# Walking a Minibinder Across a GIY-YIG Nuclease Family Protein

The target is a GIY-YIG nuclease family protein from Alphaproteobacteria.

Target sequence: MGTIVTWPGASGTSYRTELFPIGTQFNAVSGVYILCASTSPDRWTALYVGETQSLYDRLNANPGAHDGIVCASGCGATHIAVMRADGDALRLLVETDLRHSLNPPCNKQSVPAKTIADILG

Starting binder: DLNFLAGKKTPSEKEKDEMMEFFFEVFERSYNYAMREFKNDKKIRRKARRIYRKFRRLKRRYRKSKSKKEKKKLRKRFNKLGKQLAPIVRLI

Predicted starting complex, target first:
Amino acid sequence: MGTIVTWPGASGTSYRTELFPIGTQFNAVSGVYILCASTSPDRWTALYVGETQSLYDRLNANPGAHDGIVCASGCGATHIAVMRADGDALRLLVETDLRHSLNPPCNKQSVPAKTIADILG
Amino acid sequence: DLNFLAGKKTPSEKEKDEMMEFFFEVFERSYNYAMREFKNDKKIRRKARRIYRKFRRLKRRYRKSKSKKEKKKLRKRFNKLGKQLAPIVRLI
Repeated sequence: MGTIVTWPGASGTSYRTELFPIGTQFNAVSGVYILCASTSPDRWTALYVGETQSLYDRLNANPGAHDGIVCASGCGATHIAVMRADGDALRLLVETDLRHSLNPPCNKQSVPAKTIADILG
Repeated sequence: DLNFLAGKKTPSEKEKDEMMEFFFEVFERSYNYAMREFKNDKKIRRKARRIYRKFRRLKRRYRKSKSKKEKKKLRKRFNKLGKQLAPIVRLI
């Protein structure tokens, strides 16, 4: 059983996540994950927010190929907070909401998936 | 609440419904967030409102449904609505 950490979204939603040490082997389930570090036993700082169709593939099979994970490790990440989120659109909404609220240092490259013209079309 | 460490499991119908209710809340709050942030952009607000009206109808149908097959179709449609809302939120 892991520690529960709750993260605020910019929308006002509170996201309950379960916290695991880096190196924990995950199931191949879809989810949102937060690479984080502790400044005290009950304080966690988000270093990278990501989403994946498979936690196992992203976090266990080849984490070194992912720039955000490499960045967060270099910034001192020790733990991963995870939540389930089935459906690719929902994962993107949650990930965006958390990024906008937490502003993690390793999420600095943000390229919109669509332009305003695409949205209005 | 969620089991990340056990072997692969298919969520129960009850678990799927609980997840959907949470995701309805995420969608609702994401819509409200977009409407607050784009209060001066009539075209974006009009688009978001059309998406939200479809979402409200979908949520009502999901909550009334007793059909596993219909619920599966509605979950897929919900994902499509999410794909329409997500780019708007990302522009904030």

Every structure and every binding outcome below is computed, not measured, and may be mistaken.

## 1. Phenylalanine 23 to lysine, asparagine 79 to isoleucine, valine 89 to tryptophan

With all three substitutions, this candidate is predicted to bind much more weakly than the incumbent, here the starting design, which stays in place. In the incumbent, the binder's Phe23, on helix 1, rests against the target's Ala85 and Leu90. On helix 3, Asn79 hydrogen-bonds to Asp88 and to the backbone of Asp88 and Ala89, while Val89 meets Leu93. The model finds no dependable placement for the new binder, so its contacts can't be read. Putting a charged lysine against a nonpolar patch may contribute, but the three changes can't be separated.

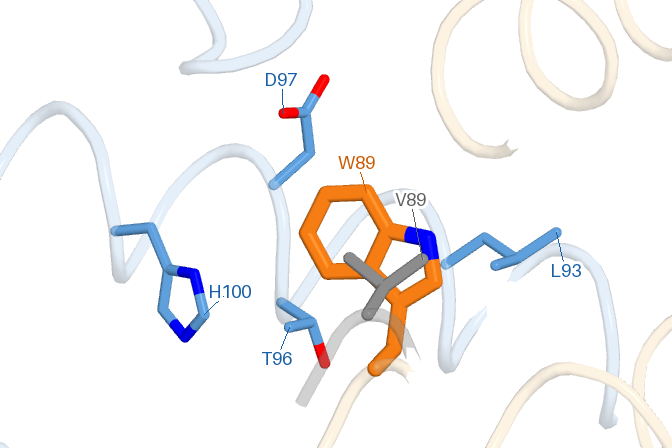
Valine 89 to tryptophan, with the old side chain in gray, the new one in orange and the target's Leu93, Thr96, Asp97 and His100 in blue. These views use one predicted model apiece and draw its polar contacts as dashes; the text goes by what most predictions agree on, which may be fewer bonds.

## 2. Isoleucine 92 to methionine

This single substitution at the binder's last residue is predicted to weaken binding greatly, and the starting design remains the incumbent. Ile92 only grazes the target's His100, and Met92 has no lasting contact at all. The larger differences lie elsewhere: the binder's Leu85 loses the target's Leu93, and Pro87 loses Lys114 and Ile119. Less nonpolar contact along helix 3 fits the weaker prediction, though the contacts don't show why so small a change at the chain's end would cause it.

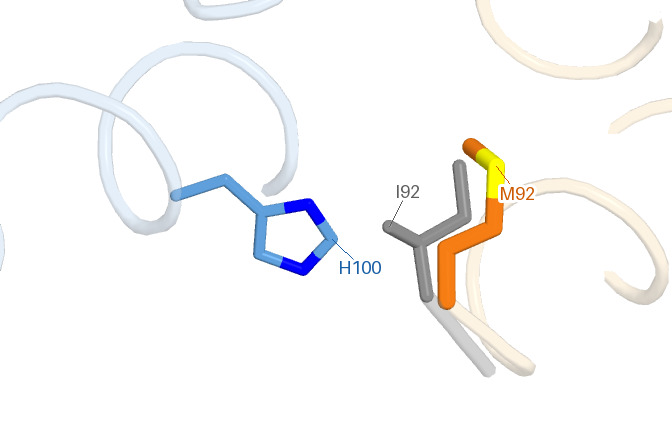
Isoleucine 92 to methionine, beside the target's His100.

## 3. Leucine 2 to lysine, phenylalanine 4 to leucine, tyrosine 33 to leucine

Together these substitutions leave the candidate far behind in the prediction, and the incumbent is unchanged. Leu2 had lain against the target's Arg84, and Lys2 has no steady partner. Phe4 had touched Phe20, Leu55, Val82, Met83 and Arg84 and paired with Asn27 backbone to backbone; Leu4 only skims Asn27 and Arg84. On helix 1, Leu33 still covers Ala10 and Ser11 but gives up tyrosine's hydrogen bond to His100. Leucine has no polar group to make that bond, a likely part of the loss, but the trio can't be untangled.

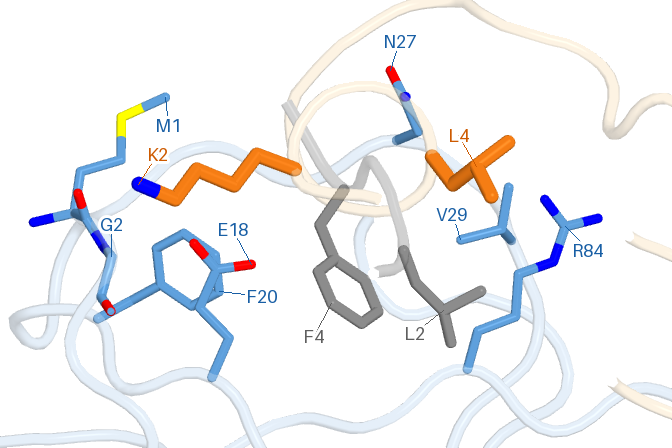
Phenylalanine 4 to leucine and leucine 2 to lysine, near the target's Phe20, Asn27, Val29 and Arg84.

## 4. Leucine 2 to tyrosine

Here the prediction shows essentially no change, so the starting design is kept. Leu2, in the binder's opening loop, sits against the target's Arg84. Tyr2 leaves that spot and merely brushes Asn27. The contact between Leu2 and Arg84 therefore appears to matter little to the predicted binding, at least when tyrosine replaces it.

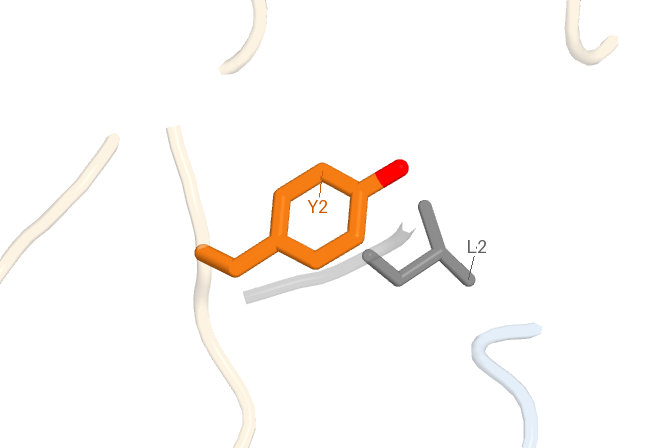
Leucine 2 to tyrosine, with the old binder laid onto the new pose and no target residue close enough to be drawn.

## 5. Arginine 36 to isoleucine

The candidate is predicted to bind more weakly, and the starting design stays the incumbent. Arg36, on helix 1, has only a slight touch on the target's Ala10 and Ser11, and Ile36 loses even that. Farther away, the binder's Lys83 no longer forms its salt bridge with Asp88, and Pro87 comes off Lys114. These losses accompany the decline, but the contacts don't establish how a change at position 36 brings them about.

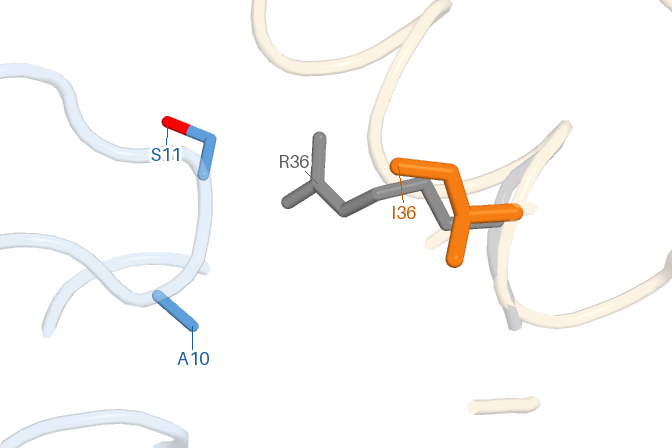
Arginine 36 to isoleucine, near the target's Ala10 and Ser11.

## 6. Proline 11 to leucine

This candidate is predicted to bind more tightly and becomes the new incumbent, so Leu11 is carried forward. Pro11, in the loop before helix 1, had no steady contact, whereas Leu11 lies against the target's Arg84. Nearby, the backbone of the binder's Lys8 now hydrogen-bonds to Arg84, and Phe23 also reaches Val94. There is a price: Phe4 gives up Phe20, Leu55 and its backbone pairing with Asn27. Leucine's longer nonpolar side chain probably finds a surface in the carbon-rich part of Arg84 that proline could not reach.

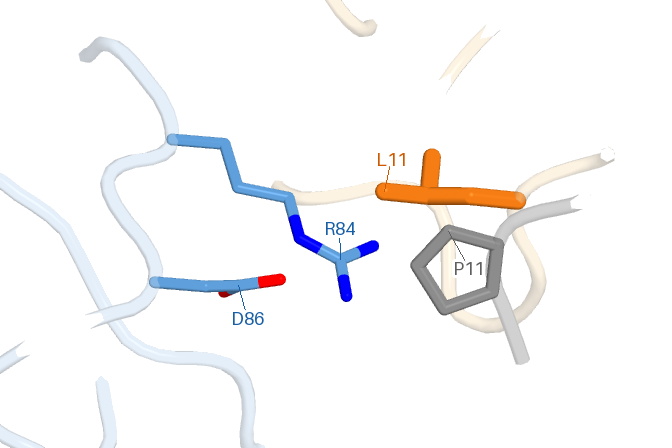
Proline 11 to leucine, near the target's Arg84 and Asp86.

## 7. Phenylalanine 23 to arginine, serine 30 to glutamine, alanine 86 to methionine

Set against the incumbent with Leu11, this triple candidate is predicted to bind much more weakly and is dropped. Phe23 had been resting on the target's Ala85, Leu90 and Val94, Ser30 lightly touching Ser11 and Leu93, and Ala86, on helix 3, meeting Leu93. The model can't settle the new binder on the target, so the replacement contacts are unknown. A charged arginine in Phe23's nonpolar surroundings is a plausible problem, but the other two substitutions may share the blame.

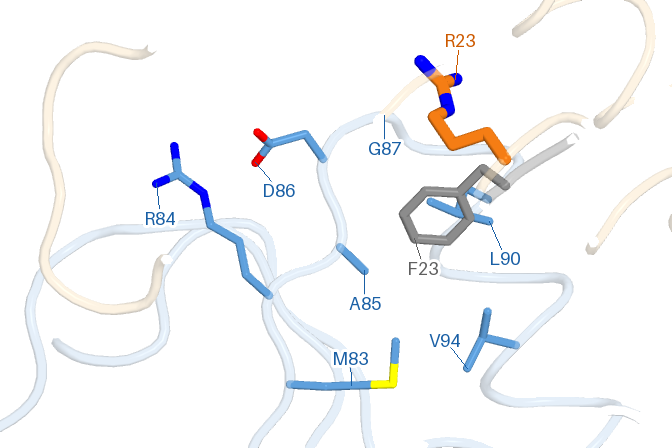
Phenylalanine 23 to arginine, among the target's Met83, Ala85, Leu90 and Val94.

## 8. Asparagine 79 to phenylalanine

The prediction puts this single substitution far behind, and the incumbent with Leu11 stays. The side chain of Asn79, on helix 3, hydrogen-bonds to the target's Asp88 and to the backbone of Asp88 and Ala89. Phe79 keeps the contact with Gly87 and adds Leu90, but all those hydrogen bonds vanish. The binder's Arg90 gains a salt bridge with Glu95, evidently without making up the difference. The likely reason is polarity: phenylalanine's side chain can't form the hydrogen bonds that asparagine's does.

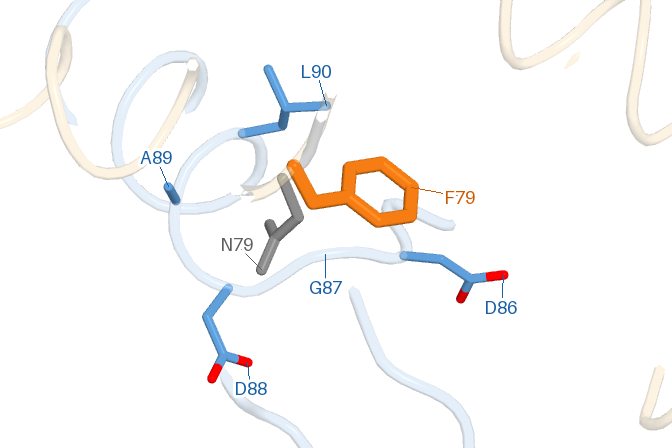
Asparagine 79 to phenylalanine, near the target's Gly87, Asp88, Ala89 and Leu90.

## 9. Leucine 5 to isoleucine, valine 89 to methionine, isoleucine 92 to tyrosine

As a set, these three are predicted to weaken binding greatly, and the incumbent holds its place. Little changes at the edited positions: residue 5 grazes the target's Glu18 before and after, adding a slight touch on Arg84; residue 89 stays against Leu93; and residue 92 trades a light touch on His100 for one on Val111. On helix 1, however, Met19 loses Asp86, Phe22 loses Met83 and Phe23 loses Val94. Those losses suit a weaker prediction, but the contacts don't show which substitution leads to them.

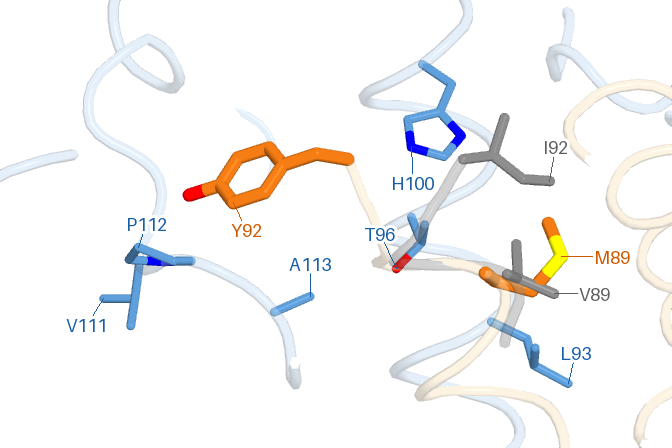
Valine 89 to methionine and isoleucine 92 to tyrosine, near the target's Leu93, His100 and Val111.

## 10. Leucine 5 to glutamate

This candidate comes out level with the incumbent, which is retained. Leu5, in the opening loop, hardly meets the target's Glu18, and Glu5 has no steady contact. Elsewhere the binder's Phe23 picks up Met83. With so little contact at position 5 to begin with, there was probably little to lose.

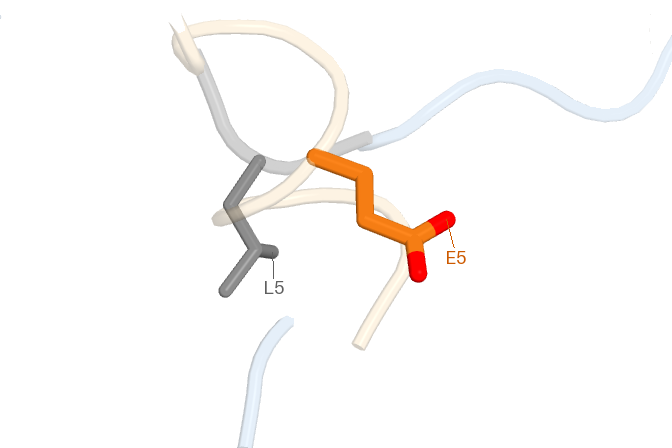
Leucine 5 to glutamate, with the old binder laid onto the new pose and no target residue close enough to be drawn.

## 11. Glycine 7 to tyrosine, tyrosine 33 to phenylalanine, leucine 85 to lysine

The combination is predicted to bind more weakly, leaving the incumbent as it was. The backbone at position 7 keeps its hydrogen bond to the target's Asn27. Phe33 still covers Ala10 and Ser11 but loses the bond to His100, since phenylalanine lacks tyrosine's hydroxyl. On helix 3, Lys85 leaves Leu93 for Gly121. The whole binder also shifts, rearranging the contacts of helix 1, so the decline can't be assigned to any one substitution.

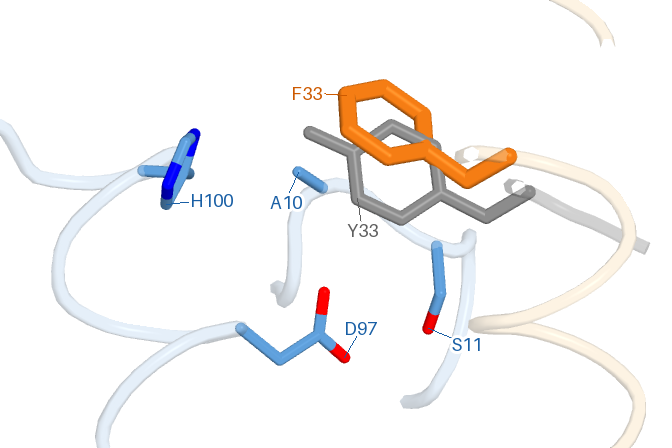
Tyrosine 33 to phenylalanine, near the target's Ala10, Ser11 and His100.

## 12. Serine 30 to asparagine

No real difference is predicted, and the incumbent remains. Ser30, on helix 1, lightly touches the target's Ser11 and Leu93. Asn30 does more, resting on Leu93 and Asp97 and hydrogen-bonding to Asp97. Meanwhile the binder's Met19 loses Asp86 and Ala86 loses Leu93. The gains and losses may roughly cancel.

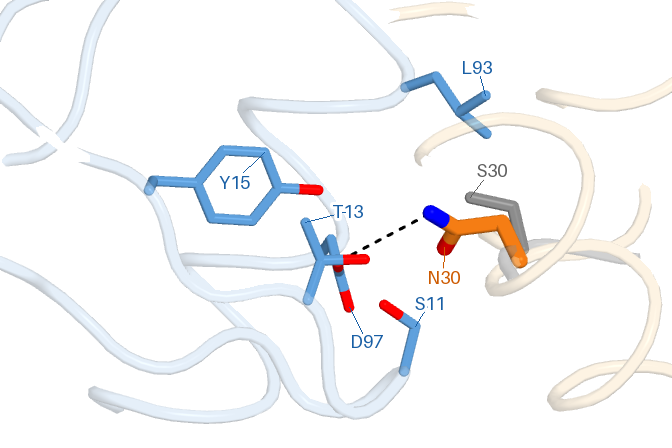
Serine 30 to asparagine, near the target's Ser11, Leu93 and Asp97.

## 13. Arginine 90 to histidine

This substitution too is predicted to leave binding about where it was, and it is not carried forward. Arg90, on helix 3, sits near the target's Arg99, a pairing of like charges. His90 instead rests against Pro112. Relieving a positive-positive encounter might be expected to help, yet no benefit is predicted, so the clash is probably mild.

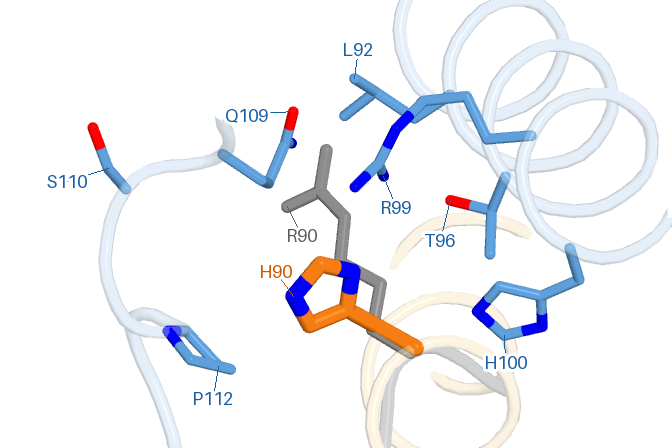
Arginine 90 to histidine, near the target's Arg99 and Pro112.

## 14. Threonine 10 to glycine

The candidate comes out behind in the prediction, and the incumbent with Leu11 continues. Thr10, in the loop before helix 1, makes a faint contact with the target's Arg84; Gly10, with no side chain beyond a hydrogen, makes none. The backbone hydrogen bond from the binder's Lys8 to Arg84 also disappears, while Val26 gains Val94. Weaker engagement of Arg84 is a reasonable explanation, though not a proven one.

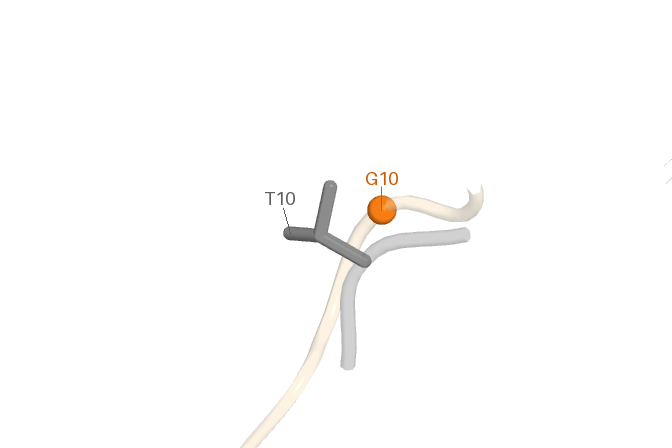
Threonine 10 to glycine, with no target residue close enough to be drawn.

## 15. Arginine 29 to tyrosine, aspartate 41 to valine, leucine 85 to arginine

With these three changes, binding is predicted to be much weaker, and the incumbent is kept. The side chain of Arg29, on helix 1, hydrogen-bonds to the backbone of the target's Gly12 and lies along Gly12 and Thr13. Asp41 scarcely meets Ile116, and Leu85 sits on Leu93. No trustworthy placement emerges for the new binder. Setting a charged arginine against nonpolar Leu93 may hurt, but Arg29 is lost at the same time.

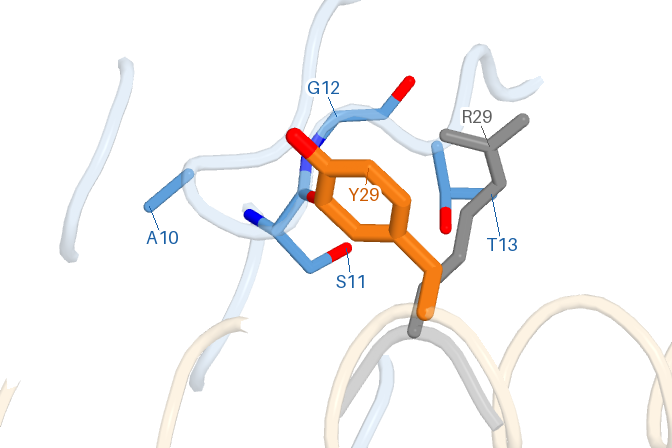
Arginine 29 to tyrosine, with the variant laid onto the earlier design's pose near the target's Ala10, Ser11, Gly12 and Thr13.

## 16. Arginine 36 to tyrosine

Predicted binding is about the same, so the incumbent stands. Arg36's faint touch on the target's Ala10 and Ser11 disappears with tyrosine, just as it did with isoleucine in the starting design. That earlier candidate was predicted to be weaker and this one is not, so losing the touch can't by itself explain both results. Here the backbone of the binder's Ala6 also gains a hydrogen bond to Glu18.

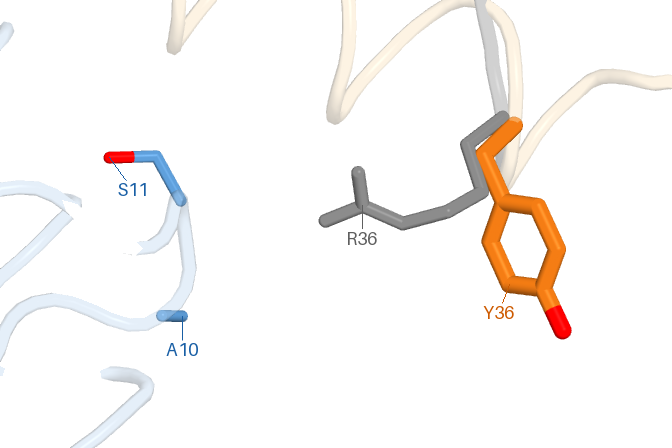
Arginine 36 to tyrosine, near the target's Ala10 and Ser11.

## 17. Phenylalanine 4 to leucine, leucine 5 to glutamate, lysine 83 to leucine

This candidate is predicted to bind more tightly than the incumbent and replaces it, carrying all three substitutions forward alongside Leu11. Phe4 had touched the target's Arg84, but neither Leu4 nor Glu5 has a steady contact. On helix 3, Leu83 gives up lysine's salt bridge with Asp88 yet still rests on Asp88 and Ala89. On helix 1, Met19 and Phe22 gain Leu90, and Phe22 also gains Val94, while Phe23 loses Ala85 and Val94. Glu5 alone made no predicted difference, so the gain probably involves Leu4, Leu83 or the combination. More nonpolar contact around Leu90 may help.

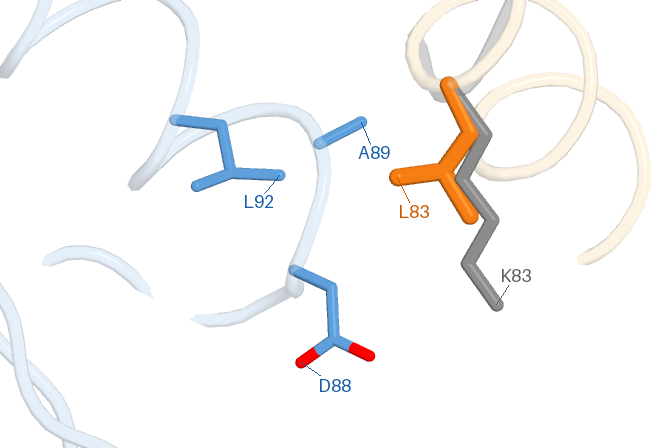
Lysine 83 to leucine, near the target's Asp88, Ala89 and Leu92.

## 18. Alanine 6 to isoleucine, valine 26 to glycine, isoleucine 88 to glutamine

Measured against the newly updated incumbent, this set is predicted to bind much more weakly and is rejected. Ala6 only skims the target's Val29 and Arg84, but Val26, on helix 1, nestles among Leu90, Leu93 and Val94, and Ile88, on helix 3, meets Ile119. The model offers no reliable arrangement for the changed binder. Glycine removes the nonpolar side chain at 26 and glutamine puts a polar one at 88; either could contribute.

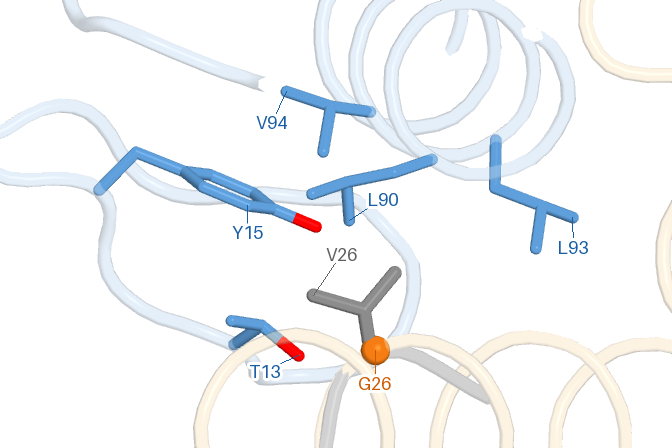
Valine 26 to glycine, with the variant laid onto the earlier design's pose near the target's Leu90, Leu93 and Val94.

## 19. Lysine 43 to tyrosine

The prediction barely separates this candidate from the incumbent, which is kept. Lys43, on helix 2, lies against the target's Leu120, and Tyr43 finds no steady contact. That single contact at the edge of the interface is apparently not essential.

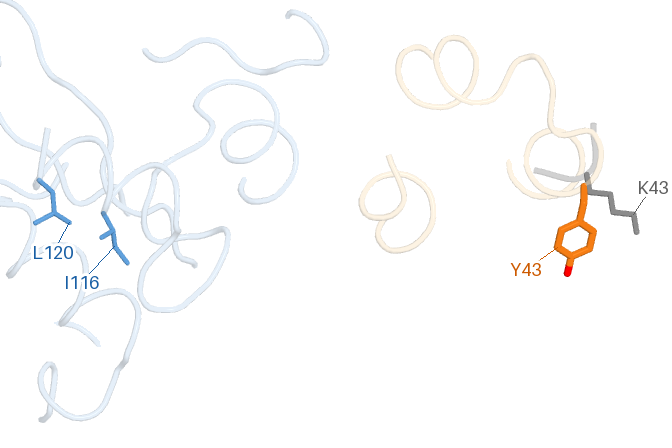
Lysine 43 to tyrosine, near the target's Ile116 and Leu120.

## The best design

The overall best is the candidate from section 17, which differs from the start by Leu4, Glu5, Leu11 and Leu83. It is predicted to bind far more tightly than the starting design.

Final binder: DLNLEAGKKTLSEKEKDEMMEFFFEVFERSYNYAMREFKNDKKIRRKARRIYRKFRRLKRRYRKSKSKKEKKKLRKRFNKLGLQLAPIVRLI

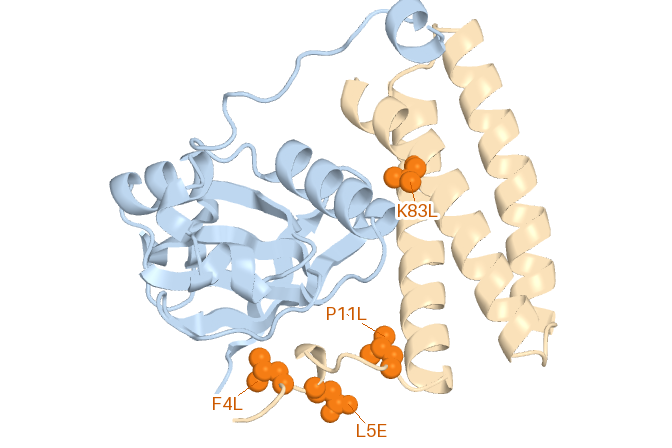
The whole final complex, with the target in pale blue, the binder in pale orange and the side chains that differ from the start as orange spheres.

## What this target wants from a binder

The predictions favor a nonpolar face on helix 1. Met19, Phe22, Phe23 and Val26 gather around the target's Leu90, with Phe22 and Val26 also reaching Val94. Avoid charge at 23: lysine and arginine both appeared in much weaker candidates, though always with other changes. Keeping a nonpolar side chain at 26 looks prudent for the same reason, with the same doubt.

On helix 3, position 79 wants a side chain that can hydrogen-bond to the backbone of Asp88 and Ala89. Phenylalanine there, tested alone, was predicted to be much weaker. Position 85 suits a nonpolar residue facing Leu93; lysine and arginine there came only in losing combinations. Ile88 and Leu91 offer similar nonpolar cover for Ile119. Leucine at 83 belongs to a favored trio but was never tested by itself.

Near the target's Arg84, leucine at 11 is favored on its own evidence, while glycine at 10 is not. Tyr33 combines contact with Ala10 and Ser11 and a hydrogen bond to His100. Both replacements that lost this bond came out behind, but in mixed company.

Some positions look forgiving: tyrosine at 2 or 43, glutamate at 5, asparagine at 30 and histidine at 90 changed little in the prediction. Light contact is no guarantee of freedom, however: methionine at 92 was predicted to be much weaker, for reasons the contacts leave open.